Scientist: The target is the primate putative protein-lysine deacylase ABHD14B, possibly just one domain of it, and the binder is a 67-residue minibinder.

Target sequence: MAANVEQREGTIQVQGQGLFFREARPGSGQVRFSVLLLHGIRFSSETWQNLGTLRRLAQAGYQAVAIDLPGLGHSKEAAAPAPIGELAPGSFLAAVVDALELGPPVVISPSLSGMYSLPFLTAPGSQLRGYVPVAPICTDKINAANYASVKVPLCGKLRCPCQEQGRIHPWAFLIWGLGNQGVSSRRSW

Starting binder: GDDDEIERFIREFERQFEEFMEMFQEVMEEAEESPGDDEEDEDFFDFFRIVFEILQEYWKEYKKKFQ

Predicted starting complex, target first:
């Protein structure tokens, strides 16, 4: 199995800004797919590293990458593309995915990182394999029509801001593999 | 003050995260009791079992940092 794990860290250039990243991948063999790990306020990619998360994903055959968001962790010199609590352009994470050559990743997005992941998720043509929102912020800043156009599997339960409910729930459910049978949208909670 | 607002944010995030993890656990348990009919469902279950455990560990670290 993936007994060897290769780890590295460095800086990528994203829209003229240097962003710090940490990566773990299988030392040999094929990568199954990529996982992009974001972080919440007062945390950073170091949290995932210290928990052994990156190594664990790599041992299971995935390319795991965690970045430090602009202005945070080891990305303190990077200018944030939007103030905290406001949507960043969807092109920001698209550029991250391109710079790291992740292909379509599963994005794990806690709290603060919702301001980056939600506009990426809802932008047309965005390269994602799946989305795992963990109480992300900014869910109420995405129009219901934009959520309805999302074709990427979601982990969690998203509530559209419709008149009957009147609120956006900060949670979303992943509906893995929309084309898969047997584990269909009927399990969305 | 600012500390009071941060503490309220933390408590609200804690509640939302716990609710998410409970829902995630229910989805995982239902999938396990009704396993898919093919290998793709097993790969799906294996990956999201790892994600569930990763998020449990992240949650424990989050609580230590803010308690």
């Amino acid at each position: 199995m993936a007994a060897n794990v290769e780890q590295r860290e460095g800086t990528i250039q994203v829209q003229g800004q240097g962003l710090f990243f940490r990566e773990a991948r299988p030392g040999s063999g094929q990568v199954r797919f990529s996982v992009l790990l974001l972080h919440g306020i007062r945390f950073s990619s170091e949290t995932w590293q210290n928990l052994g998360t990156l190594r664990r994903l790599a041992q299971a055959g995935y390319q795991a990458v965690a970045i430090d968001l602009p202005g945070l962790g080891h990305s303190k010199e990077a200018a944030a593309p939007a103030p905290i609590g406001e949507l960043a352009p969807g092109s920001f994470l698209a550029a991250v995915v391109d710079a790291l050559e992740l292909g379509p990743p599963v994005v794990i997005s806690p709290s603060l990182s919702g301001m980056y992941s939600l506009p990426f998720l809802t932008a047309p043509g965005s390269q994602l394999r799946g989305y795992v929102p963990v109480a992300p912020i900014c869910t109420d800043k995405i129009n219901a029509a934009n959520y309805a156009s999302v074709k990427v599997p979601l982990c969690g339960k998203l509530r559209c801001p419709c008149q009957e409910q009147g609120r956006i729930h900060p949670w979303a459910f992943l509906i893995w593999g929309l084309g898969n049978q047997g584990v269909s949208s009927r399990r969305s909670w | 003050g600012d500390d009071d607002e941060i503490e309220r944010f933390i408590r609200e995030f804690e509640r939302q995260f716990e609710e998410f993890m409970e829902m995630f656990q229910e989805v995982m348990e239902e999938a396990e009791e009704s396993p898919g009919d093919d290998e793709e469902d097993e790969d799906f279950f294996d990956f999201f079992r790892i994600v569930f455990e990763i998020l449990q560990e992240y949650w424990k670290e989050y609580k230590k940092k803010f308690q």

What is the site like?

Colleague: It is largely hydrophobic. The binder's two helices cover target strand residues such as V106, I108 and V134 and helix residues such as W48 and L51, with R42 and R56 offering positive charge. All structures and effects on binding here are computed, not measured. Each design is compared with the reference, the best so far, initially the starting binder.

Scientist: Binder residues M23 and D41 have no steady contacts. With M23D and D41G, is binding tightened or loosened?

Colleague: Seemingly neither, in the prediction, so the reference stays. D23 reaches target F173, but the binder shifts and its D43 loses a salt bridge to R32. Gain and loss may cancel.

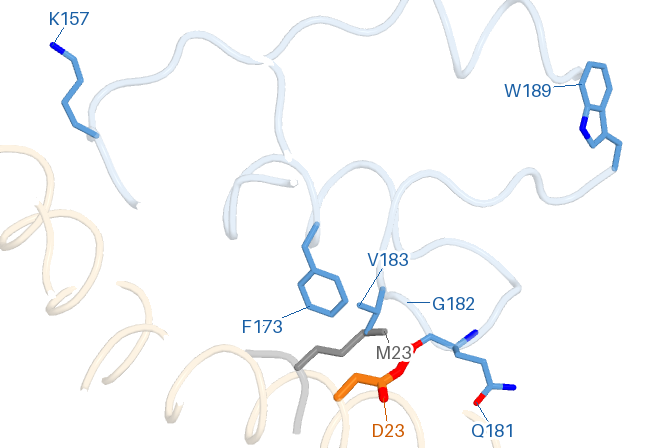
M23D near target F173 and K157, with the old side chain gray, the new one orange and target residues blue. Here and below, any dashes link polar atoms that lie close in one sampled model; some don't hold up in repeat predictions, and the text doesn't count them.

Scientist: Binder E19 touches target W171, and F47 sits among target F33, V35, Y62, V106 and W176. Would you expect E19M with F47Y to help engagement?

Colleague: No, it should hinder it greatly. M19 has no partner, and Y47 loses V35 and W176. A hydroxyl may suit this greasy pocket poorly, though neither substitution is isolated.

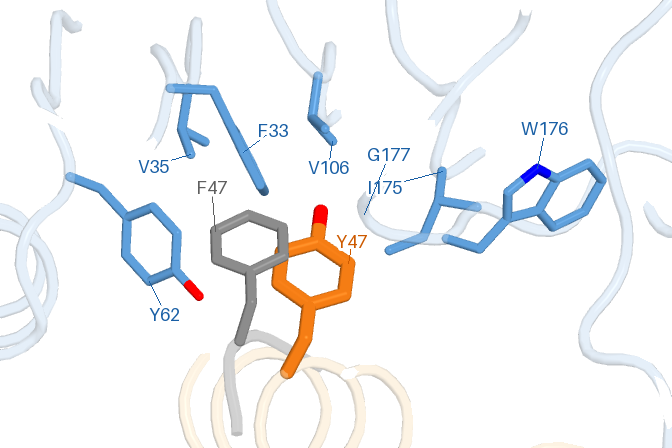
F47Y with target F33, V35, Y62 and V106.

Scientist: Binder F17 touches target V134, E26 is free, and I54 meets W48, T53 and L57. Is F17M, E26R and I54P better, worse or a tie?

Colleague: Far worse, as modelled. M17 keeps V134 and R26 stays free, but P54 loses W48 and L57. Proline probably distorts the second helix, whose V51, L55 and E61 also lose contacts.

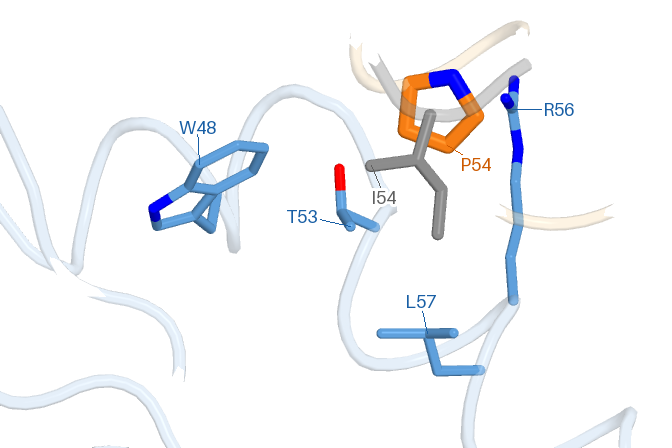
I54P with target W48, T53, R56 and L57.

Scientist: Binder F44 rests on target W176, and L55 on V134. Do F44W and L55E tighten or loosen binding?

Colleague: They loosen it, by the look of the model. W44 moves to F33, V106 and R129. E55 still meets V134, where burying a charge is probably costly.

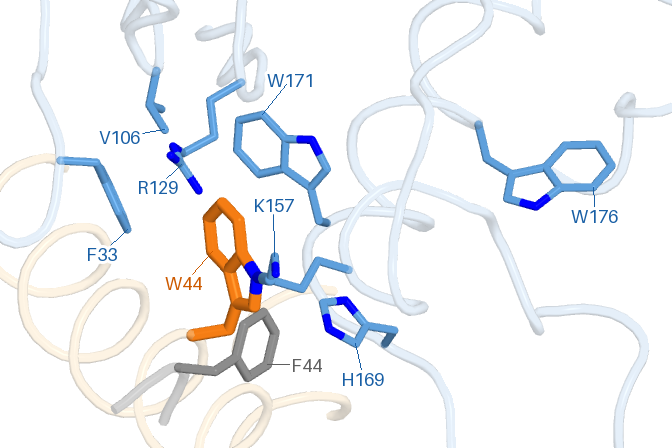
F44W with target F33, V106, R129 and W176.

Scientist: Binder Q16 contacts target A135, while I50 grazes R56, L57, A60 and Y62. Should Q16Y and I50Y help?

Colleague: No, they should hinder engagement. Y16 keeps A135 and Y50 settles on A60, but binder V51, E53 and Y58 each lose a contact. The added bulk may displace the helix.

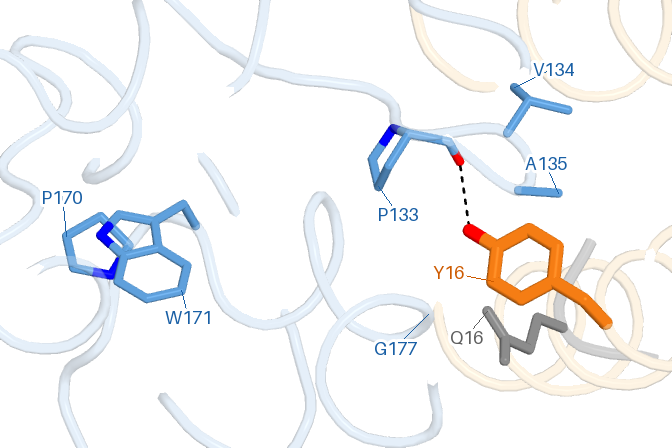
Q16Y with target P133, V134 and A135.

Scientist: Binder E40 has no steady partner, and E57 brushes target L51 and R56. How would you tag E40I with E57D?

Colleague: A predicted tie, so neither is kept. I40 remains free and D57 leans on L51. Both positions seem peripheral.

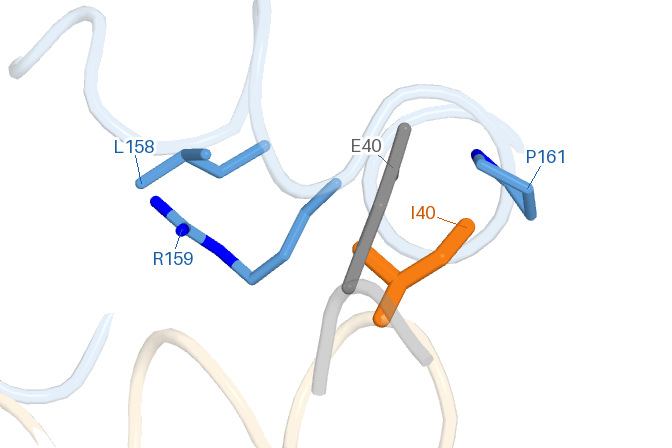
E40I near target L158, R159 and P161, with the old binder laid onto the new pose.

Scientist: Binder I10 has no steady contact, E19 touches target W171, and D43 pairs with R32. With I10D, E19I and D43E, is binding tighter or looser?

Colleague: Tighter, the prediction says, and this becomes the reference. D10 forms a salt bridge with target R42, and binder F9 gains I137. I19 and E43 lose their partners, so the new charge pair is the likeliest cause, though it is not isolated.

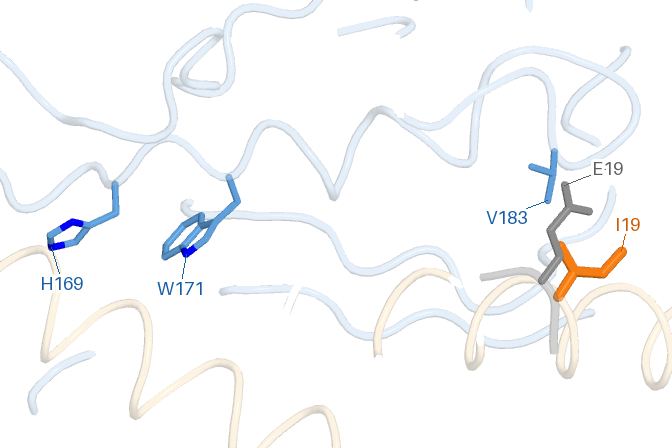
E19I with target H169, W171 and V183.

Scientist: Binder F13 lies on target S111 and A135, and Y58 among F43, T47, W48, L51 and P110. Would you expect F13L and Y58M to help?

Colleague: No, I would expect weaker engagement. L13 only skims its partners, and M58 keeps just W48 and P110. The smaller side chains probably underfill spaces the rings occupied.

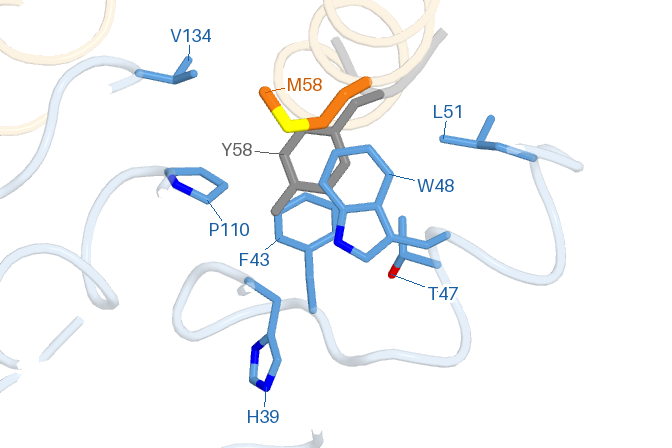
Y58M with target F43, T47, W48, L51 and P110.

Scientist: Binder I6 grazes target R42, D10 pairs with it, and L55 touches V134. Better, worse or tie for I6Y, D10W and L55N?

Colleague: Computed to be far worse. Y6 finds target I41, but W10 gives up the salt bridge and polar N55 hardly reaches the hydrophobic strands. Both losses plausibly matter.

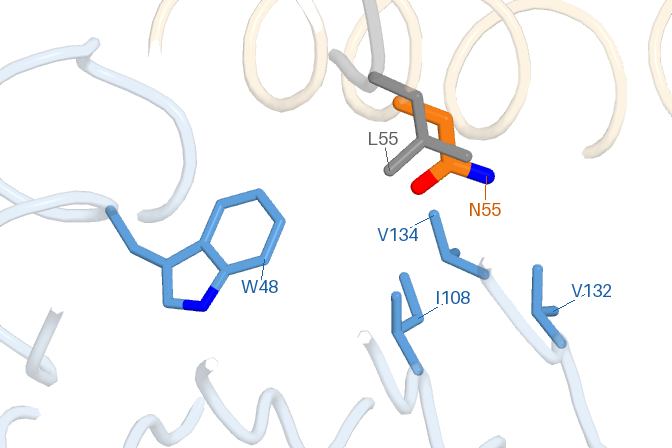
L55N with target I108, V132 and V134.

Scientist: Binder F9 contacts target I137, and E26 is free. Do F9L and E26K tighten or loosen binding?

Colleague: Neither, as modelled, and the reference stands. K26 is also free, and L9 only brushes I84 and I137. New contacts from binder I6, F13 and F20 may compensate.

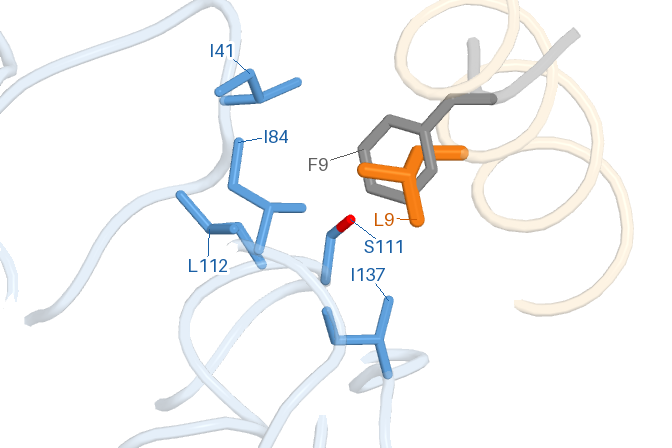
F9L with target I84 and I137.

Scientist: Binder F13 touches target S111 and A135, and F47 touches F33, V35, Y62 and V106. Should F13L with F47M help?

Colleague: No, it should hurt badly. L13 keeps its partners, but M47 loses V35, and binder D10 no longer rests against R42. Y47 also lost V35, suggesting phenylalanine fits this pocket best.

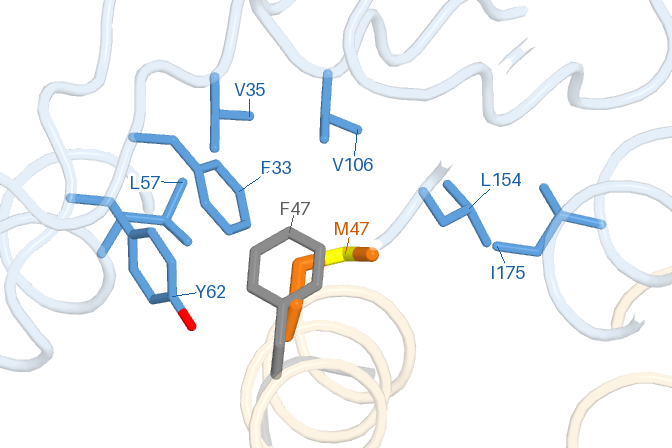
F47M with target F33, V35, Y62 and V106.

Scientist: Binder Y58 fills the pocket around target W48, and F66 lies against R42. What tag goes on Y58P with F66L?

Colleague: Far worse, by prediction. L66 keeps R42, while P58 holds only W48 and L51. Proline removes the ring and probably disturbs the helix too.

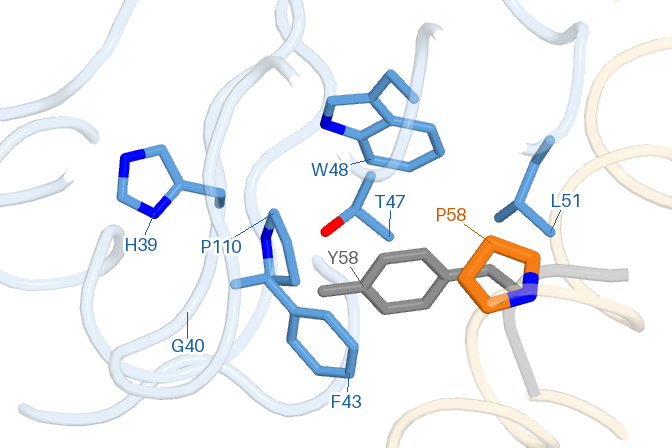
Y58P with target F43, T47, W48, L51 and P110.

Scientist: Binder D10 pairs with target R42, and F17 and L55 share V134. With D10N, F17L and L55Y, does binding tighten or loosen?

Colleague: It loosens sharply in the model. Neutral N10 loses R42, and L17 loses V134. Y55 touches V132 and V134, but may be too bulky, since binder F20, E53 and Y58 shed contacts.

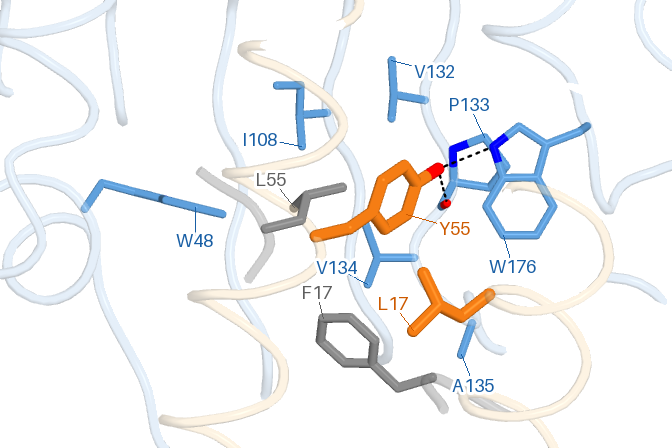
L55Y and F17L with target V132, P133 and V134.

Scientist: Binder F9 touches target I137, and F44 now rests on W171. Would you expect F9I and F44Q to help?

Colleague: Yes, they should, and both join the reference. I9 keeps I137, while Q44 has no steady partner. The binder resettles: I6 gains target I41, F13 gains V134, and Y58 hydrogen bonds to the G40 backbone. That improved seating may explain the gain, though neither substitution can take sole credit.

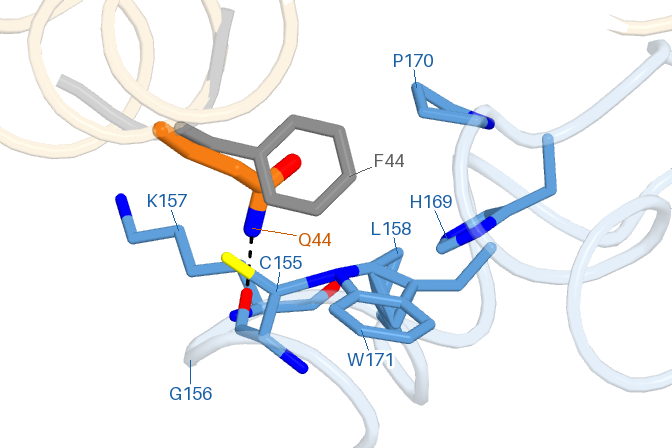
F44Q with target H169, P170 and W171.

Scientist: Binder Q16 contacts target A135, and F66 contacts R42 and F43. Better, worse or tie for Q16G with F66V?

Colleague: A computed tie, leaving the reference unchanged. G16 hardly reaches A135 and V66 keeps only R42, while binder K65 picks up F43. Neither original side chain looks essential.

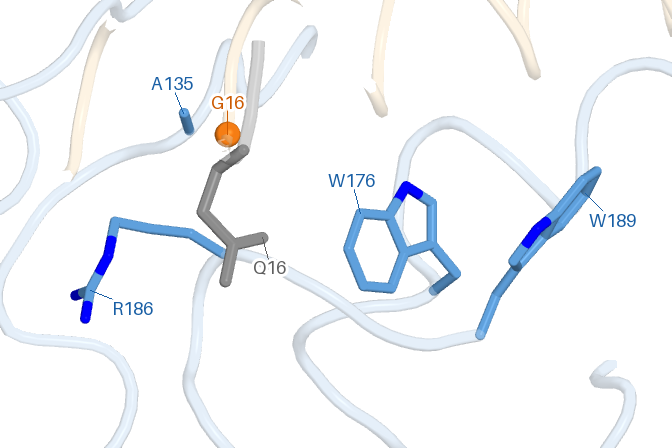
Q16G with target A135 and W176.

Scientist: Binder F24 touches target F173, Y58 has its pocket and hydrogen bond, and E61 meets F43 and L51. Do F24R, Y58N and E61D tighten or loosen binding?

Colleague: They are predicted to loosen it severely. The binder cannot be placed reliably, so new contacts cannot be read. Swapping two interface rings for polar side chains is a plausible cause.

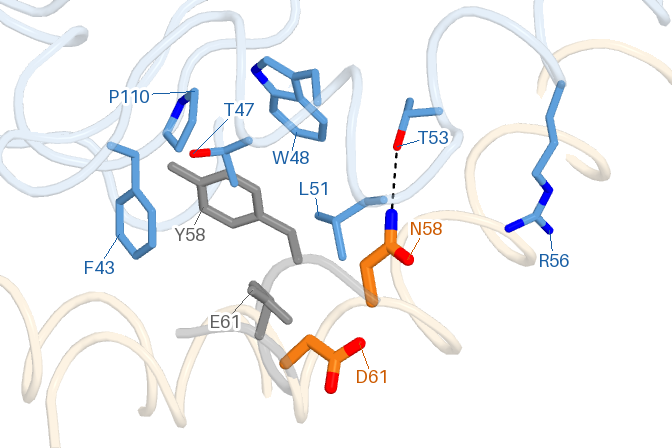
Y58N and E61D with target F43, W48 and L51.

Scientist: Binder I9 touches target I137, E40 is free, and V51 sits on I108. Should I9M, E40L and V51N help?

Colleague: No, they should hinder engagement. M9 moves to target I41, L40 stays free, and N51 moves to V132. Binder Y58 loses its hydrogen bond. An amide probably suits those hydrophobic strands poorly.

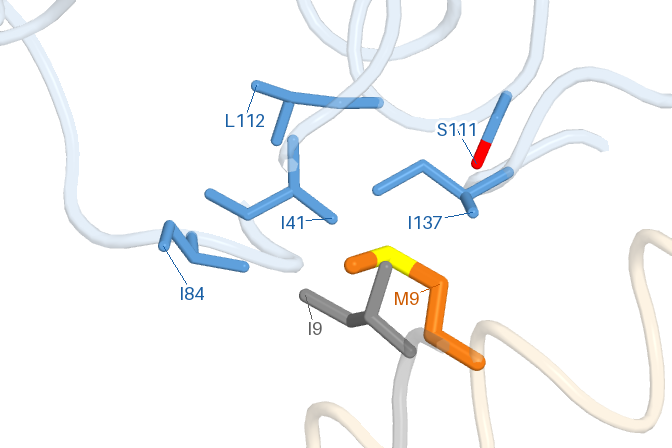
I9M with target I41, I84 and I137.

Scientist: Binder F24 rests on target F173, and Y58 spans its pocket from G40 to P110. How would you tag F24M with Y58V?

Colleague: Worse, as predicted. M24 loses F173, and V58 keeps only W48, without the hydrogen bond. Both are probably too small to replace the rings.

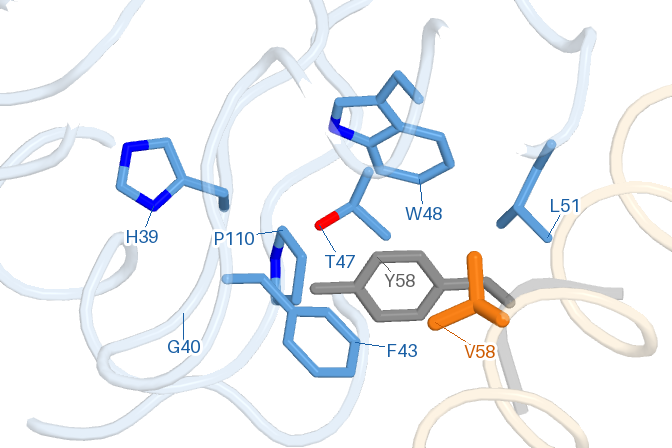
Y58V with target G40, F43, W48 and P110.

Scientist: Which design comes out best overall?

Colleague: The one carrying F9I, I10D, E19I, D43E and F44Q. It is predicted to bind better than the start, with a confidently modelled interface.

Final binder: GDDDEIERIDREFERQFEIFMEMFQEVMEEAEESPGDDEEDEEQFDFFRIVFEILQEYWKEYKKKFQ

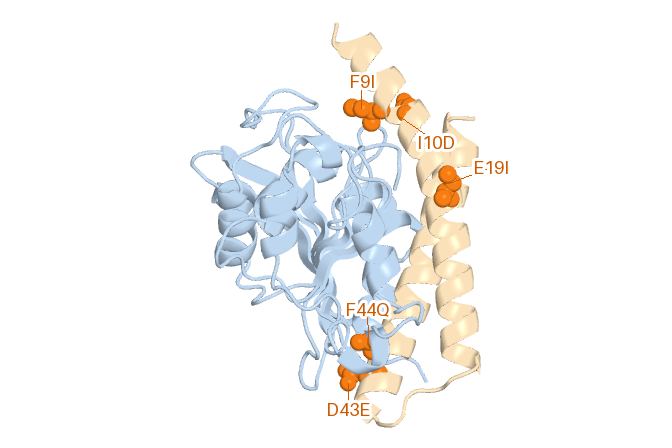
The final complex, with the target pale blue, the binder pale orange and side chains that differ from the start as orange spheres.

Scientist: So what does this target want from a binder?

Colleague: The predictions favor a hydrophobic core with charge pairs at its edges, though substitutions always came in groups, so each position's role is inferred. On the second helix, they favor F47 in the pocket by target V35, and Y58 by W48, reaching the G40 backbone. Between them belong aliphatic V51, I54 and L55, against target I108, L57 and V134.

On the first helix, they favor aromatic F13, F17, F20 and F24 along target V134 and F173, with I9 against I137. Acidic D10 pairs with target R42, and binder E53 with R56. Binder positions 16, 26, 40 and 66 look more forgiving, and 44 needs no ring.

The predictions argue against proline in the second helix, polar side chains at 51 or 55, extra bulk at 55, losing the charge at 10, and replacing F47 or Y58.